Student: The target is the bacterial AbiEi antitoxin, a transcriptional regulator from a type IV toxin-antitoxin system.

Target sequence: MTYRDDLWDVAAGNHGVITTTEAEEAGVPAVEVRKLAQRGVLRRLAHGVYLHRQVPRDRFTDAAEAVATVGEDAFLDWDAVLSLYDLALVDPSVVRVGVTRRYRGSPRAHVRVTRRRPPPGDEDLTFHGGVRGLTINQALREALDRIPLERVAAAIEEARARGLLTVGEARSLKRDLEARQNGGHRGGR

Starting minibinder: SIFDDILNKLRDILGFIRLRLRKLKKSGDESKKVQKEMEELLKGIKTVLAISRGVRIAKAIYNAIFN

Computed backbone of the complex, before any changes:
């Protein structure tokens, strides 16, 4: 196996995106990654992050680039997850990426970084086509405070019907939604 | 497509395996059992990478021939 073959496997696993950390885990030194970028096989997206020019782009590629260029502990935030699954009619103009530590870099133009405090627990994070992100359950829970409740209600039922939520998760989200509707009514003395 | 769904599930598996390997390495546990588990994870990673590469290559060849 050549370094080029090894990097193809890395890129195929992340929609064309390669980090030098992932390359090193696959046995490819960072210097060899840079040589392939000089030869036009890879395009450099940010420090230590590359795009393989021959791996086709797909609907996950923008999200994969956003997360990788922000850092190893980055993840898709609530609206990026919902947009990725076409839930709740969310169509943000940027890819919002959460971090748990202070981000001191300069993100790409279509990437917005938000520090999550408190950080999400492991149970609230997963992979979406290999891209680190909030679970759909957690993304919908956070949507309850950010978009109209009717829209979240429709999205919960759609996600349940598509098998993206368990029955228990959908039930719990509906309870939280109803509490917000009832709390608003009681608060309107 | 069904091919895209399969690739995305393979990508999820790669993500979870990388996280598990990271946790095993950070724990510093050097027991024989942990070493055998790491070897099985590495074997699983290689198998998943080979499947992902094979599917990606076949799709690229098909597209080059018919598109």
């Amino acid at each position: 196996m050549t370094y080029r073959d090894d990097l193809w496997d890395v890129a195929a696993g992340n929609h064309g995106v390669i980090t030098t950390t992932e390359a090193e885990e696959a046995g490819v030194p960072a210097v060899e990654v840079r040589k392939l970028a000089q030869r036009g096989v890879l395009r450099r997206l940010a420090h230590g992050v590359y795009l393989h020019r021959q791996v086709p782009r797909d609907r996950f590629t923008d999200a994969a680039e956003a997360v990788a260029t922000v850092g190893e502990d980055a993840f898709l935030d609530w609206d990026a997850v919902l947009s990725l699954y076409d839930l709740a009619l969310v169509d943000p103009s940027v890819v919002r990426v959460g971090v748990t530590r202070r981000y001191r870099g300069s993100p790409r133009a279509h990437v917005r970084v938000t520090r999550r405090r408190p950080p999400p627990g492991d149970e609230d994070l997963t992979f979406h086509g290999g891209v680190r992100g909030l679970t759909i359950n957690q993304a919908l829970r956070e949507a309850l405070d950010r978009i109209p409740l009717e829209r979240v209600a429709a999205a919960i039922e759609e996600a349940r019907a598509r098998g993206l939520l368990t029955v228990g998760e959908a039930r719990s989200l509906k309870r939280d939604l109803e509490a917000r509707q009832n709390g608003g009514h009681r608060g309107g003395r | 497509s069904i091919f895209d769904d399969i690739l995305n599930k393979l990508r999820d598996i790669l993500g979870f395996i990388r996280l598990r390997l990271r946790k095993l390495k950070k724990s510093g546990d050097e027991s024989k059992k942990v070493q055998k588990e790491m070897e099985e994870l590495l074997k699983g990673i290689k198998t998943v990478l080979a499947i992902s590469r094979g599917v990606r290559i076949a799709k690229a060849i098909y597209n080059a021939i018919f598109n």

Tutor: However plausible they seem, the structures and binding effects here are all predictions, not measurements.

Student: Does changing R to Q at position 11 and R to Y at position 53 of the binder impair binding?

Tutor: Yes, predicted binding is impaired. On binder helix 1, R11 hydrogen-bonds to the target's A12 backbone and rests against its G13, H15 and G129. Q11 bonds to the G13 backbone instead and keeps G129. On helix 2, Y53 trades target W8 and a salt bridge with D9 for contact with A12 and G13. The binder shifts, and either mutation could be responsible.

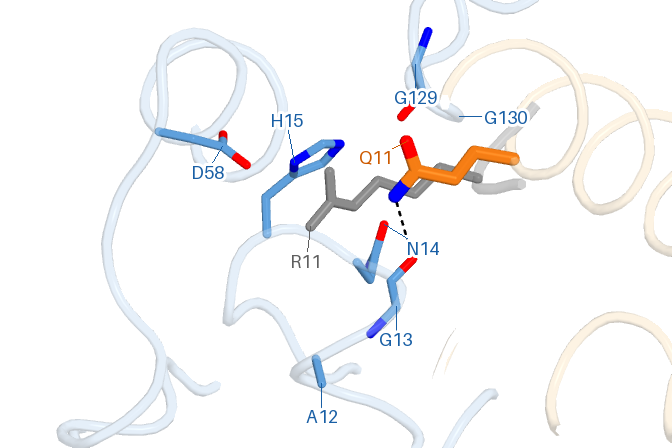
R to Q at position 11 near target A12, G13 and H15, with the old side chain gray, the new orange and target residues blue. Only one of the repeated predictions is pictured each time, with dashes for its possible hydrogen bonds; a bond that most other predictions lack is treated as absent in the text.

Student: How's binding affected by I to V at position 57?

Tutor: It isn't, really, in the prediction. Both side chains only graze target W8, so losing a methyl group probably costs little.

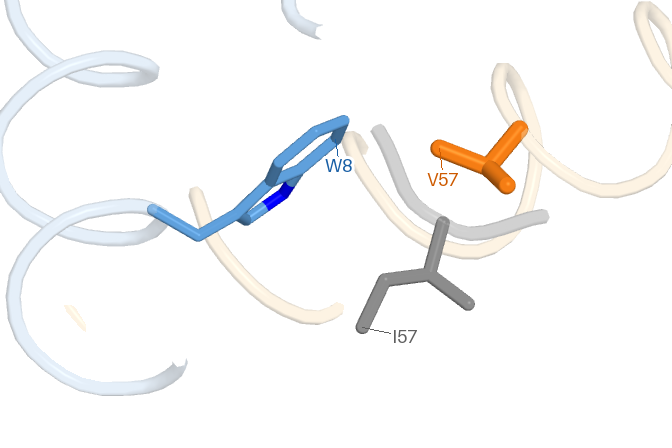
I to V at position 57, beside target W8.

Student: With N to Y at position 8, does the binder become less sticky?

Tutor: Yes, it's predicted to be less sticky. Binder N8 nestles against target F60 and G129. The ring may be too bulky there, but the variant has no reliable placement to confirm that.

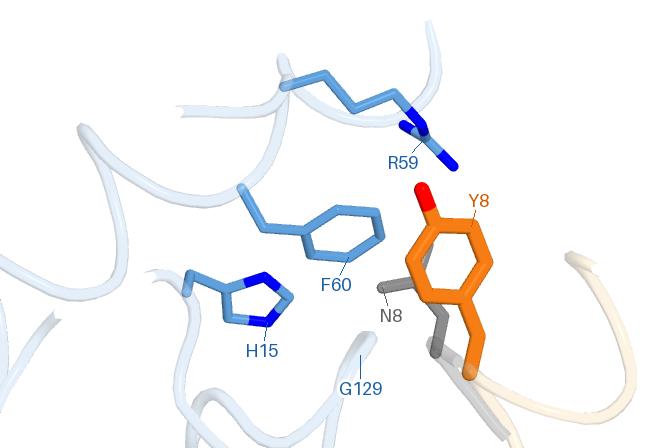
N to Y at position 8, near target F60 and G129.

Student: What do R to M at position 11 and R to F at position 18 do to affinity?

Tutor: They reduce predicted affinity sharply, leaving the binding geometry uncertain. Binder R18 forms salt bridges with target E22 and E25, while R11 bonds to target backbone. Hydrophobic side chains probably suit these polar partners poorly, though the two effects can't be separated.

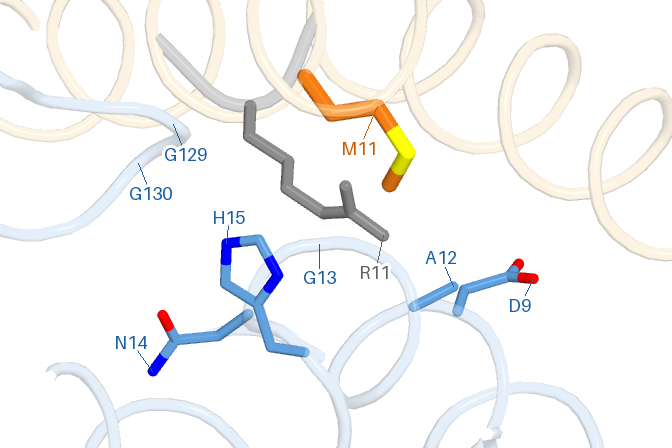
R to M at position 11, overlaid on the incumbent's pose near target A12, G13 and H15.

Student: Would you keep or drop G to F at position 15?

Tutor: Either way; computed binding hardly shifts, so the incumbent stays. Glycine just brushes target F127, while phenylalanine lies against target N14, F127 and G130. The contacts don't explain why that brings no gain.

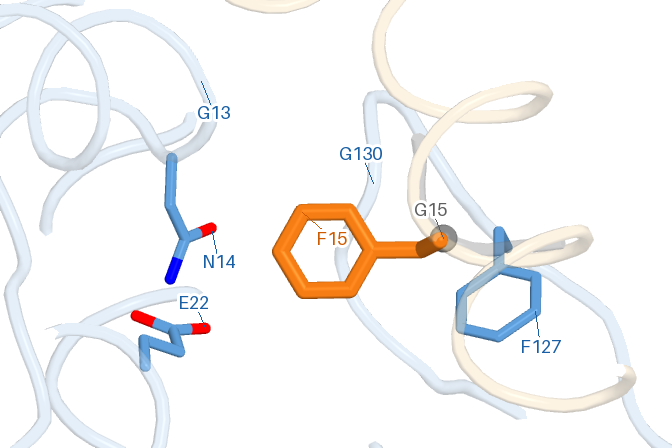
G to F at position 15, among target N14, F127 and G130.

Student: Does D to T at position 12 impair binding?

Tutor: No; modelled binding is left intact. Binder D12 leans on target F127 and hydrogen-bonds to the backbone of G129 and G130. Threonine keeps all that and adds a bond to the F127 backbone, suggesting that a small polar side chain matters more than charge. The incumbent retains D12.

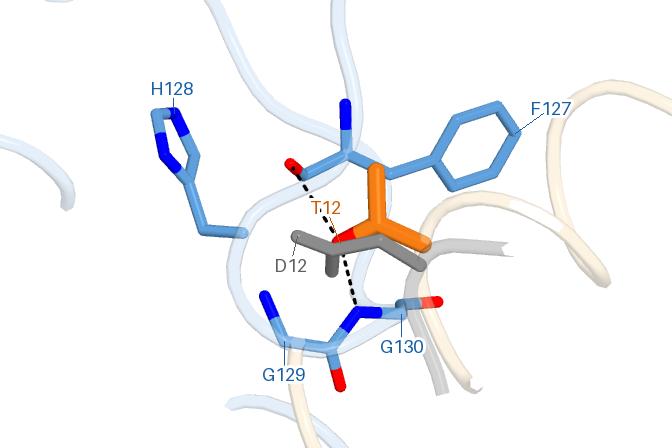
D to T at position 12, beside target F127, G129 and G130.

Student: How's binding affected by R to E at position 11 with D to F at position 12?

Tutor: Very negatively, by prediction, and no trustworthy pose emerges. One mutation reverses the charge beside the target's A12 backbone; the other puts a nonpolar ring by its G129 and G130. Either could disrupt the hydrogen bonds there.

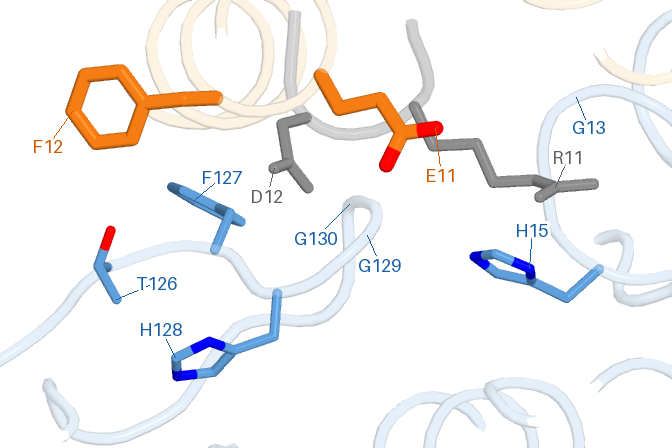
R to E at position 11 and D to F at position 12, near target G13, F127 and G129.

Student: With D to E at position 5, is the binder less sticky?

Tutor: No, it's expected to be about equally sticky. Neither side chain makes lasting contact with the target, so the extra length likely goes unused. The starting design remains the incumbent.

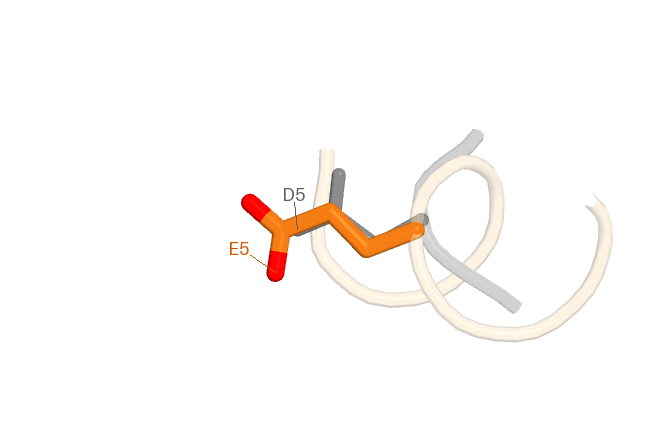
D to E at position 5, with no target residue near enough to draw.

Student: What does L to K at position 14 do to affinity?

Tutor: It raises predicted affinity, and this variant becomes the incumbent. Leucine has no stable partner on the target, whereas lysine hydrogen-bonds to target N14 and forms a salt bridge with E22. Its long, positively charged side chain seems well suited to reaching this acidic patch from helix 1.

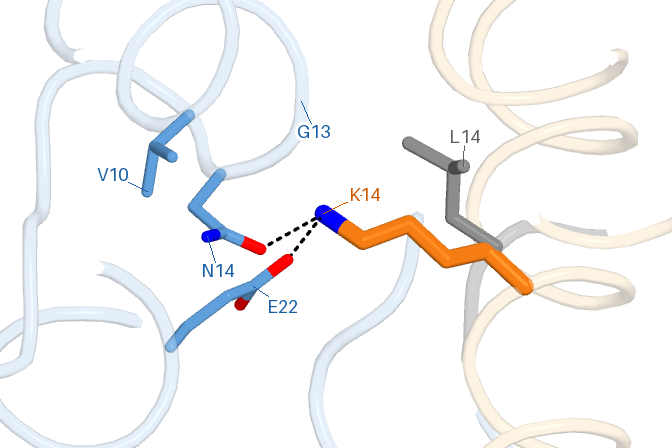
L to K at position 14, near target N14 and E22.

Student: Would you keep or drop K to R at position 26 with L to Y at position 49?

Tutor: Either way; predicted binding is about level, and the incumbent stays. Binder position 26 still holds a positive charge near the similarly charged target R101. Y49 settles against target G13, where leucine only skims A12 and G13. Binder K14 takes over a bond to the G13 backbone from R11, and binder F16 loses target T126, so gains and losses may cancel.

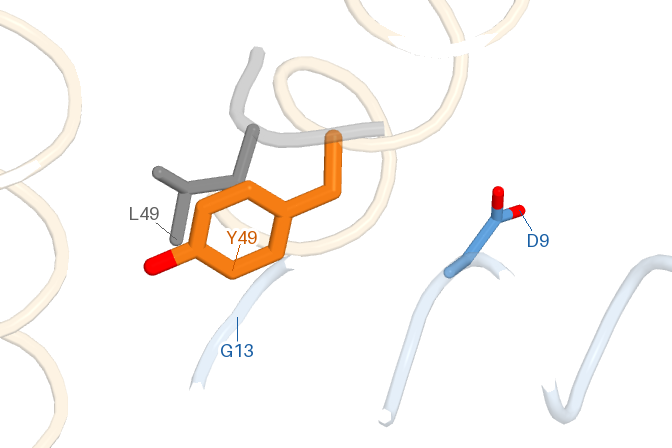
L to Y at position 49, near target D9 and G13.

Student: Does L to Y at position 49 alone impair binding?

Tutor: No; computed binding is left intact. Tyrosine again meets target G13, and the same backbone bond changes hands. Binder R53 also gains a salt bridge with target D5, without evident benefit. The incumbent is unchanged.

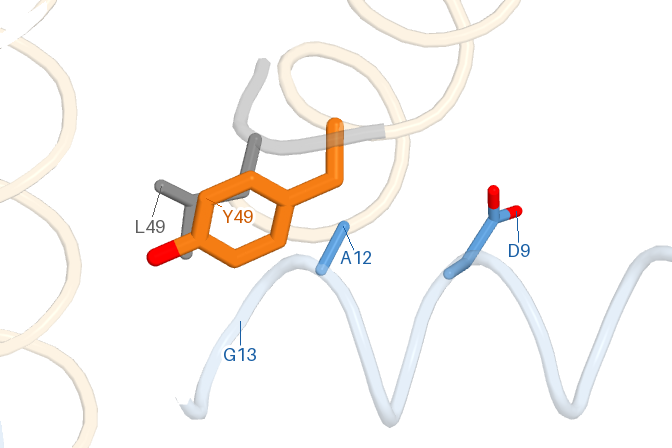
L to Y at position 49, near target D9, A12 and G13.

Student: How's binding affected by D to L at position 12 with F to Y at position 16?

Tutor: Very negatively, in the model. Both new residues still touch target F127, but L12 loses the bonds to target G129 and G130, and Y16 loses target T126. The binder shifts, gaining contacts with target E25 and E72 while its N8 disengages and its R11 loses the bond to target A12. Leucine's nonpolar side chain is a plausible cause, but the tyrosine may contribute.

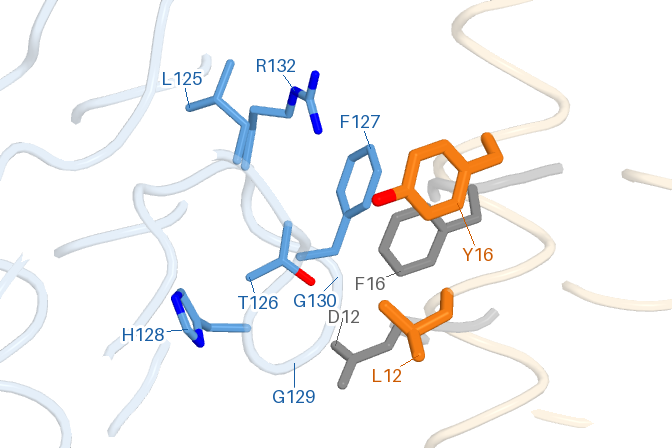
D to L at position 12 and F to Y at position 16, near target T126, F127, G129 and G130.

Student: With L to Y at position 49 and R to M at position 56, is the binder less sticky?

Tutor: No, it's predicted to be much stickier, and this becomes the incumbent. Binder R56 has no persistent contact beforehand, while M56 lies against target W8 and A12, a natural setting for a flexible hydrophobic side chain. Y49 now sits on target D9 and V10 and hydrogen-bonds to E22. Binder L21 gains target E25, and binder R53 leaves W8. Since tyrosine alone changes little, adding methionine makes the difference, though it may need the tyrosine alongside.

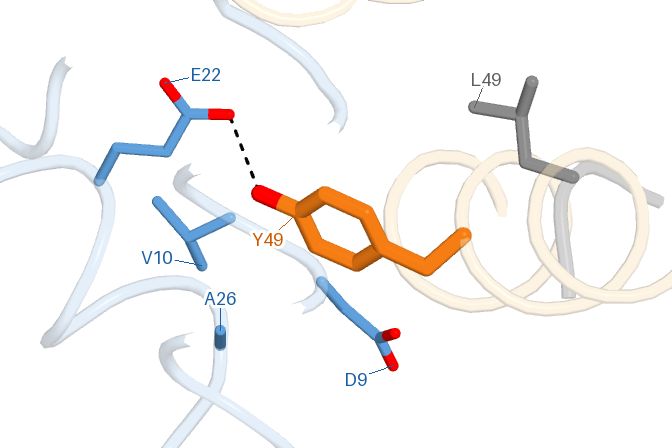
L to Y at position 49 near target D9, V10 and E22, with the old binder overlaid on the new pose.

Student: What do F to W at position 16 and M to H at position 56 do to affinity?

Tutor: They greatly reduce expected affinity. Binder W16 keeps target F127 and adds T126, while H56 keeps target W8 but loses A12. Binder L21 and L42 also lose target E25. The larger tryptophan or the more polar histidine could be at fault.

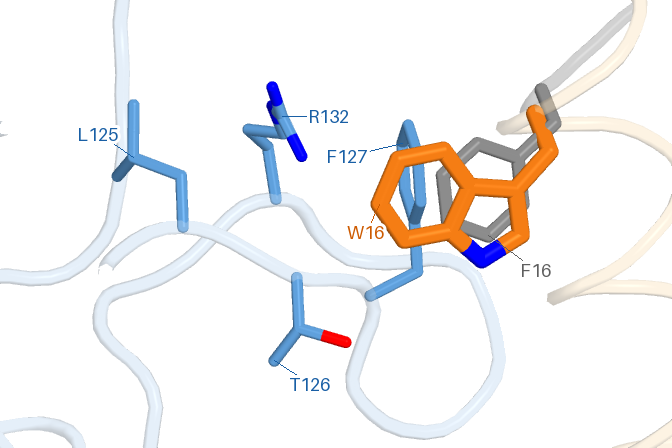
F to W at position 16, beside target T126 and F127.

Student: Would you keep or drop K to H at position 46 with R to K at position 53?

Tutor: Drop it; predicted binding suffers. Binder K46 hardly reaches target E25 and A26, whereas histidine rests on target D9 and V10. K53 moves the salt bridge from target D9 to D5 and touches W8. Binder K14 and L21 lose their packing against target E22 and E25, respectively, which may outweigh the additions.

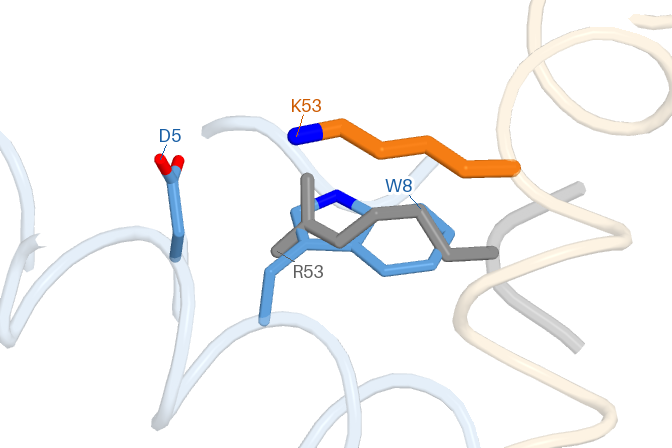
R to K at position 53 near target D5 and W8, with the old binder overlaid on the new pose.

Student: Does K to R at position 26 alone impair binding?

Tutor: No; modelled binding is left intact. Lysine sits near the positive target R101, while arginine forms a salt bridge with target D73. That looks helpful, and the contacts don't explain the lack of gain. The incumbent stays.

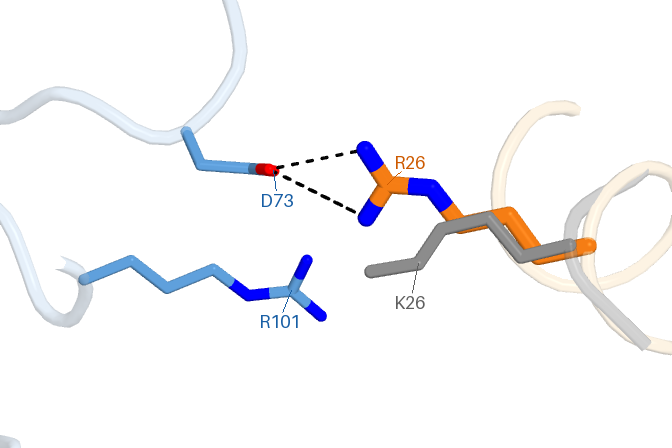
K to R at position 26, near target D73 and R101.

Student: Which design is best overall?

Tutor: The one carrying L to K at position 14, L to Y at position 49 and R to M at position 56. It's predicted to bind far better than the start, with a confidently modelled interface.

Final sequence: SIFDDILNKLRDIKGFIRLRLRKLKKSGDESKKVQKEMEELLKGIKTVYAISRGVMIAKAIYNAIFN

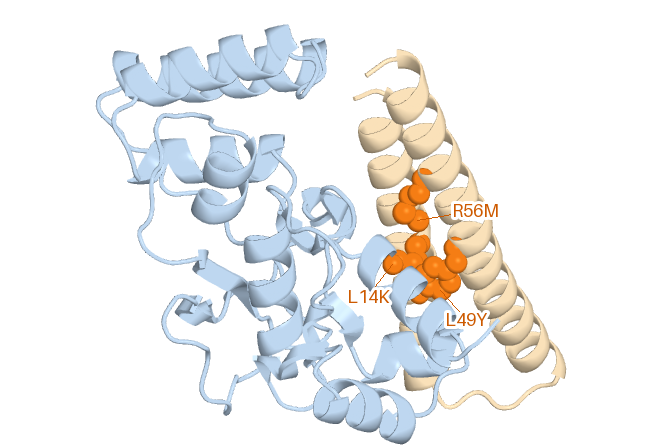
The final complex, with the target pale blue, the binder pale orange and the mutated side chains as orange spheres.

Student: So what does this target want from a binder?

Tutor: On binder helix 1, the predictions favor N8 against target F60, R11 at the target's A12 backbone, and a small hydrogen-bonding residue, D or T, at position 12 beside target G129 and G130. Hydrophobic F16 and L19 cover target F127, while positive K14 and R18 meet target E22 and E25. On helix 2, they favor M56 against target W8 and A12, in combination with Y49, and R53 paired with target D9.

They disfavor tyrosine at binder position 8. Replacing R11, F16, R18, R53 or M56, or making position 12 hydrophobic, also looks risky, though that evidence comes from paired mutations. Extra contacts alone, as at positions 15 and 26, don't guarantee better predicted binding.